# Substitutions in a minibinder directed at a phage tail protein

The target is a phage tail protein from bacteria.

Target sequence: MAIYRDAPYPPCHFTVDLGTGETWSPNTGLLEVVFPEARLVVADYRPGNSKTPEPQKVQTGVEYGTLILRRTVNGSLDWYQWWNEFRNGSTGNTRSVTIHLMNEDLSNVVLTWKFFRARPVNHLFSNLTGLGGELFVESLELAFERLEME

Starting binder sequence: GEAIELMKNPKEAIIGMKPLLEGDKPVFLYRIRLTDKDGNKYTIYVRSKYPVEPTPDSIIELLN

Co-folded model of the target and the binder:
């Protein structure tokens, strides 16, 4: 289909490669990318040799949430099989996931996120109904070790 | 400002980011959910032309 619609469209154009070389986009059924939130907890710390009564502020670290991807169900078992490997105790099948933000006319990459050593930690389907009108959606939740932006 | 004071001493901060396009240019919308030491909860929204690490110090730098 080469016809451009003159209607409201999504605020972002993006692509996702799950480390397989296959690229997913809204045009191929990718519905949503939910970027991880960062959680920080700040704890009071009093070293034993401190000369002041006030505690020093110490961050306990940054913990990233997960990356969540959602797509329309297309009959492929690829997301399920990757998740199932880890559920069965496999290790080492982590992947590098790449997400590109594209400009409006899709001619250039505006920004790239790379998630290193990503692994599935959850896999879900939406409800399956015979009533019609709702998309059947597959969700994949990924934990990762490192995020780089370029 | 008041947002800067809230960011300086949180008990907990949860920072999310959503990329948007304004024309061909990226804009990064950060949502910061804060719990202060008294347990009060706040939500702060910050927009940036550049992505930053999701830490209070990085967000404070954007507010300046």
């Amino acid at each position: 289909m080469a016809i451009y619609r003159d209607a409201p469209y999504p605020p972002c154009h993006f692509t996702v490669d799950l480390g397989t070389g296959e690229t997913w986009s809204p045009n191929t059924g990718l519905l949503e990318v939910v970027f991880p939130e960062a959680r920080l907890v700040v704890a009071d710390y009093r070293p034993g040799n401190s000369k002041t009564p006030e505690p020093q502020k110490v961050q306990t670290g940054v913990e990233y949430g997960t990356l969540i991807l959602r797509r329309t169900v297309n009959g492929s078992l690829d997301w399920y099989q990757w998740w199932n490997e880890f559920r069965n105790g496999s290790t080492g099948n982590t992947r590098s996931v790449t997400i590109h933000l594209m400009n409006e006319d899709l001619s250039n990459v505006v920004l790239t996120w790379k998630f290193f050593r990503a692994r599935p930690v959850n896999h879900l389907f939406s409800n399956l109904t015979g009533l019609g009108g709702e998309l059947f959606v597959e969700s994949l939740e990924l934990a990762f070790e490192r995020l780089e932006m370029e | 400002g008041e947002a800067i004071e809230l960011m300086k001493n949180p008990k907990e901060a949860i920072i999310g980011m959503k990329p948007l396009l304004e024309g061909d240019k990226p804009v990064f919308l950060y949502r910061i959910r804060l719990t202060d030491k008294d347990g009060n909860k706040y939500t702060i929204y910050v927009r940036s032309k550049y992505p930053v690490e999701p830490t209070p110090d990085s967000i404070i730098e954007l507010l300046n």

However plausible they appear, the structures and binding effects described here are predictions, not measurements.

## The first helix and the binder's sheet

The first trial makes the binder substitution Met7→Leu, which is predicted to be strongly beneficial and establishes the new parent. The starting design cannot be placed reliably on the target, whereas the variant can. Leu7 lies in the first helix and makes no persistent target contact, so the benefit may arise indirectly, through the binder's own packing.

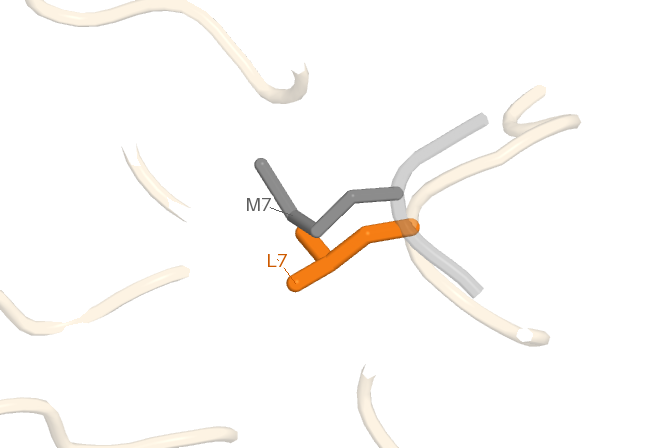
Met7→Leu, with the old side chain in gray and the new in orange; target residues, blue in other close-ups, are too distant to appear. These views use one predicted model apiece and draw its polar contacts as dashes; only those that persist from model to model count as bonds in the text.

Ile14→Asp, in the first strand, is strongly disfavored by the calculation and is discarded. The parent's Ile14 rests against target Glu37 and Arg39, but the variant has no dependable binding mode. Although aspartate could pair with arginine, it probably sacrifices nonpolar contact with both side chains while bringing a like charge close to Glu37.

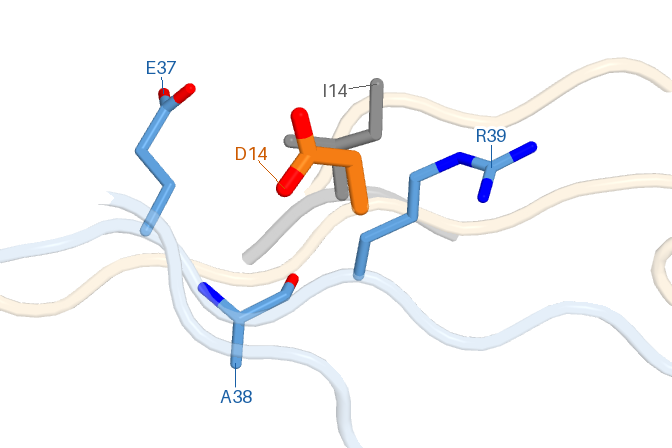
Ile14→Asp, superimposed on the parent's pose beside target Glu37, Ala38 and Arg39.

The next trial pairs Glu5→Ile in the first helix with Leu29→Ile in the second strand. It is predicted to be highly deleterious, and the parent stands. Binder Glu5 has no lasting target contact, while Leu29 meets target Tyr4. The variant's placement becomes uncertain, and either substitution could be responsible.

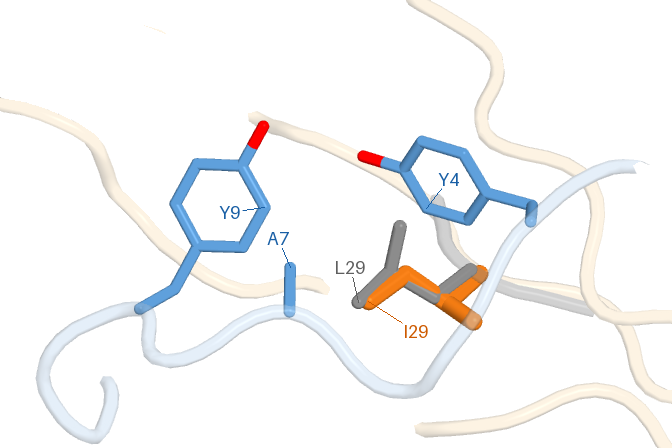
Leu29→Ile, overlaid on the parent's pose with target Tyr4, Ala7 and Tyr9.

Gly23→His in a loop, together with Arg33→Tyr in the second strand, is strongly disfavored and is not retained. In the parent, Gly23 grazes target Glu104 and Arg33 forms a salt bridge with target Glu37. Removing that charge pair or restricting the loop could explain why no well-defined complex emerges.

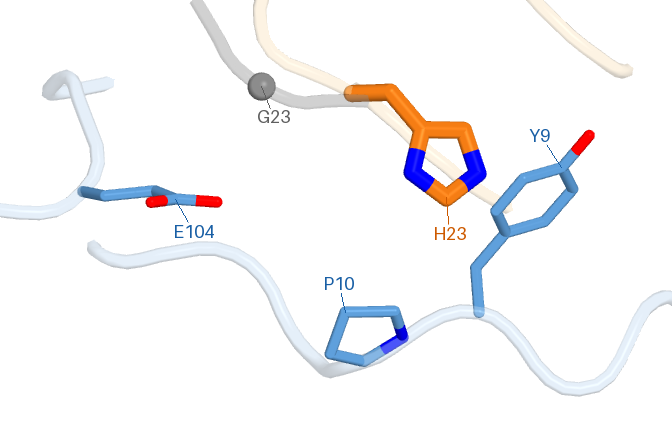
Gly23→His, overlaid on the parent's pose with target Tyr9, Pro10 and Glu104.

Combining Ile14→Tyr with Tyr45→Val in the third strand is predicted to be highly deleterious, leaving the parent unchanged. The variant, which cannot be positioned reliably, alters two packing sites: binder Ile14 against target Glu37 and Arg39, and binder Tyr45 against target Tyr4. Added bulk at the first or lost surface at the second may be the cause.

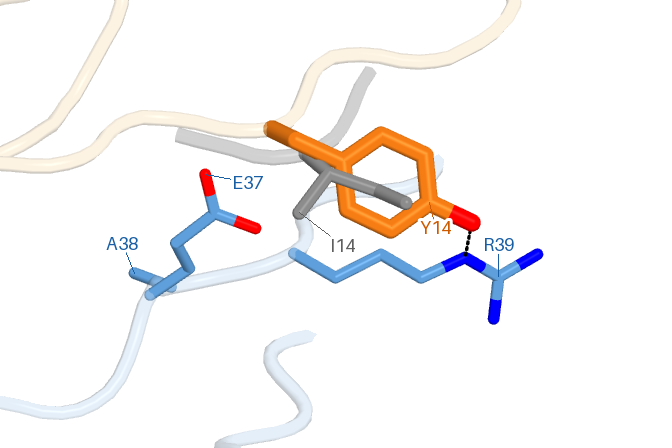
Ile14→Tyr beside target Glu37, Ala38 and Arg39.

## The first strand and its surroundings

The adjacent first-strand substitutions Met17→Tyr and Lys18→Thr are predicted to be beneficial, and both are carried forward. Binder Met17 lies against target Phe35 and Trp113. Tyrosine keeps the Phe35 contact and forms a hydrogen bond to Trp113, suggesting that a ring with a polar tip suits this aromatic patch. Position 18 has no persistent target contact before or after, although its contribution cannot be separated.

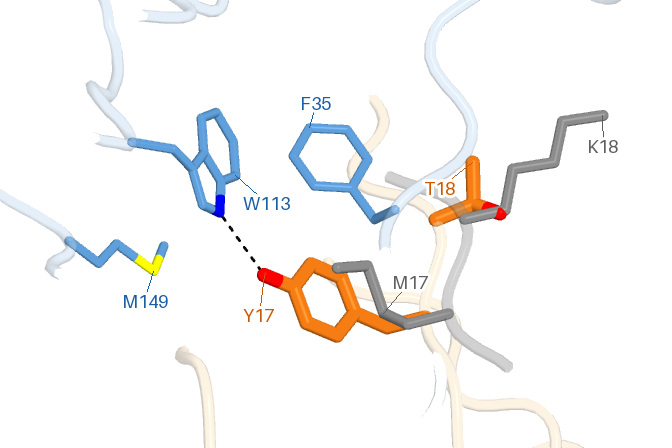
Met17→Tyr and Lys18→Thr with target Phe35, Trp113 and Met149.

Ile15→Val, accompanied by the loop substitutions Asp24→Pro and Thr55→Lys, is strongly disfavored and is dropped. The parent's Ile15 shares a main-chain hydrogen bond with target Ala38, its Asp24 only brushes target Val110, and its Thr55 has no stable partner on the target. Valine could make the same backbone bond, so the contacts do not readily explain the loss of a defined pose.

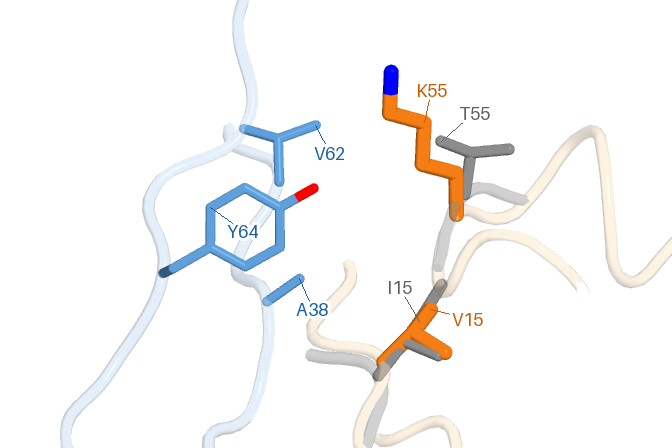
Ile15→Val and Thr55→Lys, superimposed on the parent's pose with target Ala38, Val62 and Tyr64.

For Tyr17→Phe, Leu21→Gln and Glu53→Arg together, the prediction is highly deleterious, and the parent is kept. Phenylalanine lacks the hydroxyl that can bond to target Trp113, and glutamine replaces a leucine nestled against target His13, Asn103 and Glu104. Either first-strand change might leave the binder without a settled position, although an indirect effect of replacing its loop residue Glu53, which has no steady partner, remains possible.

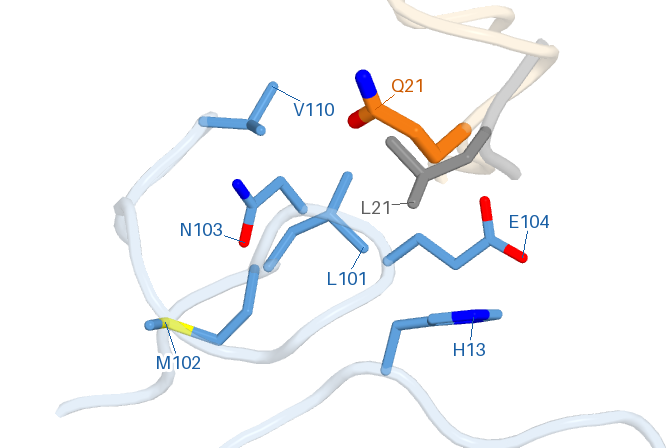
Leu21→Gln, overlaid on the parent's pose with target residues including His13, Asn103 and Glu104.

Glu12→Asp and Phe28→Tyr, in the first and second strands, are strongly disfavored as a pair and are set aside. Binder Glu12 lies along target Arg39 and Val41 and forms a salt bridge with the arginine, while binder Phe28 contacts target Leu111 and Met149. A shorter acid may reach its partner poorly, and a hydroxyl may be costly among nonpolar groups. No reliable complex is obtained.

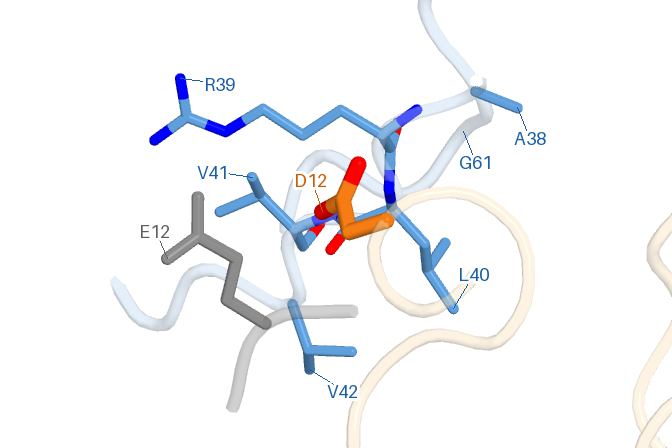
Glu12→Asp, overlaid on the parent's pose with target residues including Arg39 and Val41.

On its own, Tyr30→Thr in the second strand is predicted to be highly deleterious and is rejected. Binder Tyr30 makes no sustained target contact, so the interface does not account for the variant's uncertain placement. The ring may instead support the binder's fold.

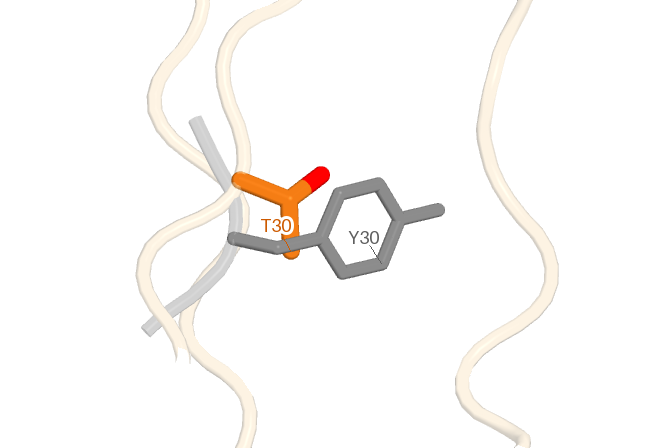
Tyr30→Thr, superimposed on the parent's pose, with no target residue near enough to draw.

## The flanking loops and supporting scaffold

Val46→Phe in the third strand and Pro54→Tyr in the following loop are jointly favored by the calculation, giving a new parent. Binder Pro54 touches target Ala38, whereas tyrosine also reaches target Val62 and Tyr64, and the pose shifts. This broader packing is a plausible source of the gain, but binder Phe46, which like the valine has no steady target contact, may contribute indirectly.

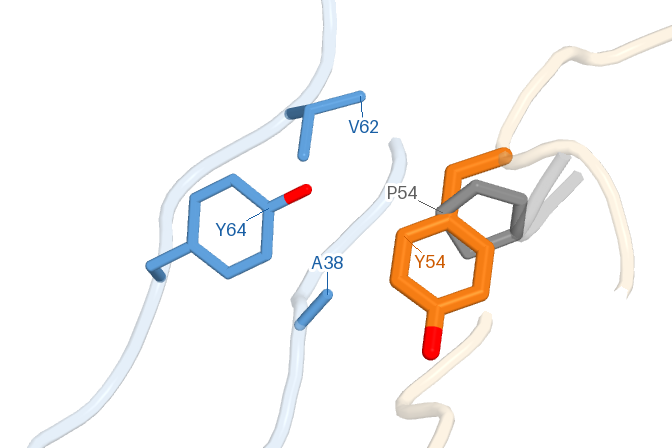
Pro54→Tyr with target Ala38, Val62 and Tyr64, the previous binder superimposed on the new pose.

Ile4→Thr, in the first helix, is predicted to be roughly neutral, and the parent remains. Neither side chain engages the target persistently, which is consistent with the lack of effect.

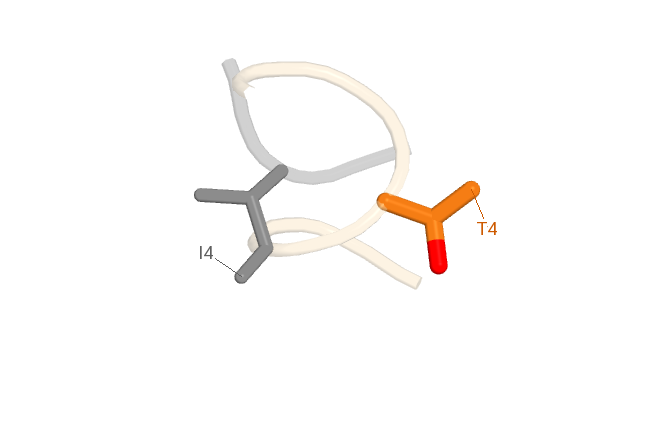
Ile4→Thr, with no target residue close enough to appear.

A trial comprising Glu12→Lys, Gly16→Leu and Pro51→Ala is strongly disfavored and goes no further. Lysine turns the salt bridge with target Arg39 into a likely repulsion. Leucine adds bulk where binder Gly16 skims target Glu37, and alanine trims a loop residue that rests on target Met149. Any of these could explain the absence of a dependable binding mode.

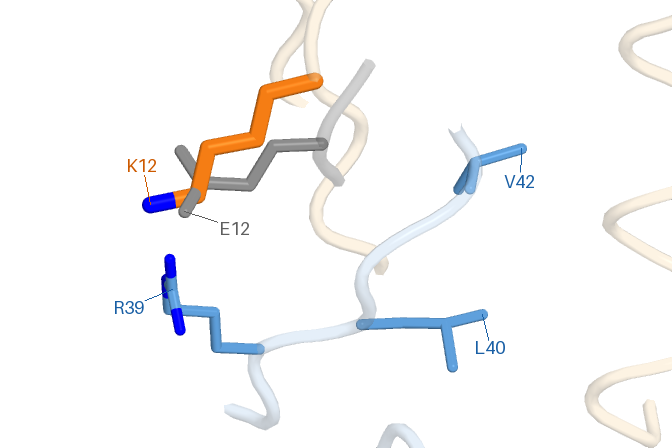
Glu12→Lys, overlaid on the parent's pose with target Arg39, Leu40 and Val42.

## The target's strand edge and adjoining aromatic surface

Pro10→Tyr, Pro19→Met and Leu29→Lys are together predicted to be beneficial, and all three enter the parent. Binder Pro19 contacts target Phe14, Phe35 and Trp113. Methionine instead lies against Phe14, Val33 and Phe35 and forms a main-chain hydrogen bond with Val33, plausibly because it supplies the amide hydrogen that proline lacks. In the loop before this strand, binder Tyr10 settles against target Val42, which the proline only grazes. Position 29 has no persistent target contact in either design.

The pose also shifts. Binder Tyr17 gains a backbone bond to target Phe35, and binder Thr18 now meets target Glu32 and Val34. Meanwhile, binder Leu21 leaves target Asn103 and Val110, and binder Pro26 also leaves Val110. Longer strand pairing may outweigh these losses, though no single substitution can be credited.

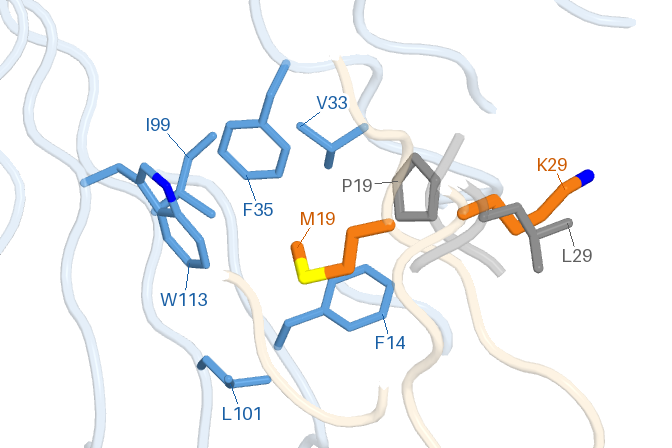
Pro19→Met and Leu29→Lys with target residues including Phe14, Val33, Phe35 and Trp113, the previous binder superimposed on the new pose.

Leu7→Met and Tyr17→Met restore two starting residues; the combination is disfavored and is not adopted. Binder Met17 preserves the backbone bond and packing with target Phe35 but loses both packing and hydrogen bonding with target Trp113. Elsewhere, binder Thr18, Phe28 and Tyr54 lose interactions with target Val34, Trp113 and Pro36, respectively. This is consistent with a preference for tyrosine at position 17, although Met7, still without a steady target contact, may share the cost.

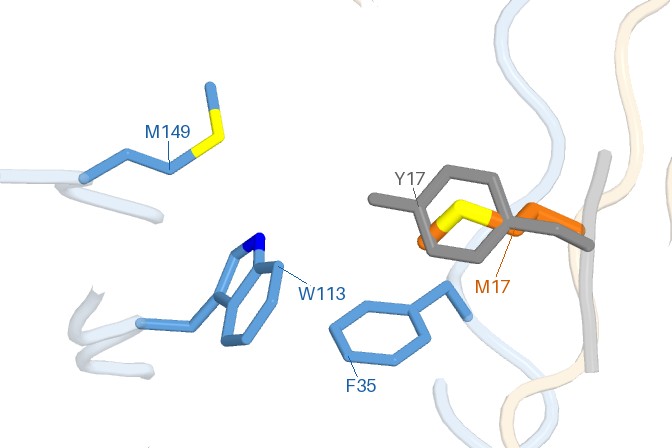
Tyr17→Met with target Phe35, Trp113 and Met149.

Met19→Lys, with Pro56→Phe in the second helix, is predicted to be highly deleterious, so the parent stands. Lysine would bring a charge among target Phe14, Val33 and Phe35, where methionine offers a nonpolar surface. Phenylalanine enlarges a residue that only lightly touches target Leu40. Charge burial is a likely reason that the complex becomes ill-defined, but it is not tested alone.

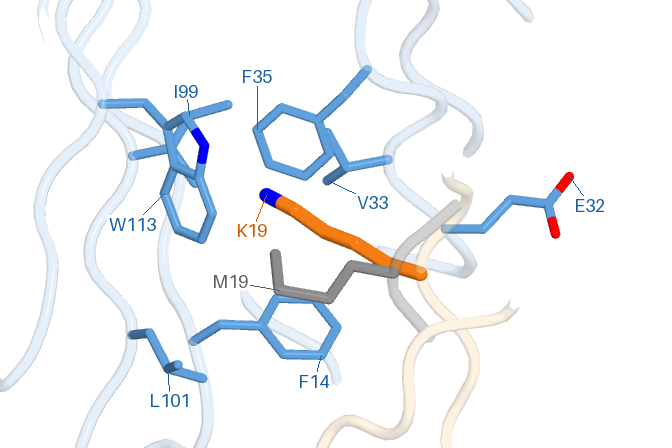
Met19→Lys, overlaid on the parent's pose with target residues including Phe14, Val33 and Phe35.

Ala13→Met in the first strand, combined with Tyr54→Trp, is disfavored by the calculation and is not kept. Binder position 13 retains its backbone bond to target Leu40. Tryptophan still meets target Ala38 and Tyr64 and adds Phe35, Leu147 and Met149, but gives up tyrosine's packing against target Pro36 and the hydrogen bond to that residue's backbone. The wider contact may not compensate for this loss, or Met13 may carry its own penalty.

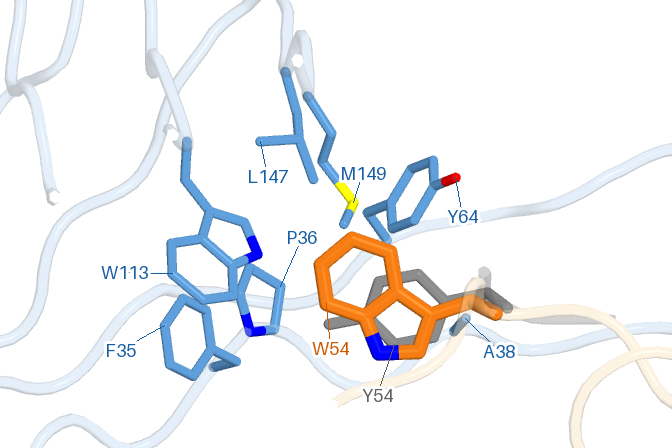
Tyr54→Trp with target residues including Phe35, Pro36, Ala38, Tyr64, Leu147 and Met149.

## The interface as a whole

The best design carries Met7→Leu, Pro10→Tyr, Met17→Tyr, Lys18→Thr, Pro19→Met, Leu29→Lys, Val46→Phe and Pro54→Tyr. It is strongly favored over the starting design, and its interface is predicted with confidence.

Final binder sequence: GEAIELLKNYKEAIIGYTMLLEGDKPVFKYRIRLTDKDGNKYTIYFRSKYPVEYTPDSIIELLN

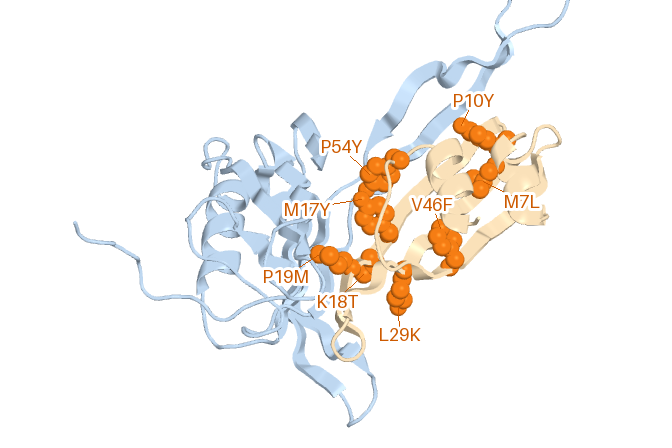
The final complex, with the target in pale blue, the binder in pale orange and the side chains that differ from the start as orange spheres.

The predictions favor a binder that pairs a long strand with the target, bonding the backbones of binder residues 11, 13, 15, 17 and 19 to target Val42, Leu40, Ala38, Phe35 and Val33, respectively. Alongside this pairing, they favor nonpolar side chains at binder positions 19, 21, 26, 28 and 51, covering the surface around target Phe14, Phe35, Leu101, Leu111 and Trp113. Tyrosine appears well suited to binder positions 17 and 54, where it combines packing with hydrogen bonds to target Trp113 and the Pro36 backbone. At the charged patch, the favored arrangement sets binder Glu12 opposite target Arg39 and binder Arg31 and Arg33 opposite target Glu37, with binder Ile14 lying against both target residues.

Single substitutions support keeping binder Leu7 and avoiding aspartate at position 14 and threonine at position 30, so residues without direct target contacts also matter. With less certainty, because the changes come in groups, the predictions argue against proline or lysine at binder position 19, shortening or reversing the acid at 12, removing the charge at 33, and replacing the tyrosines at 17 and 54.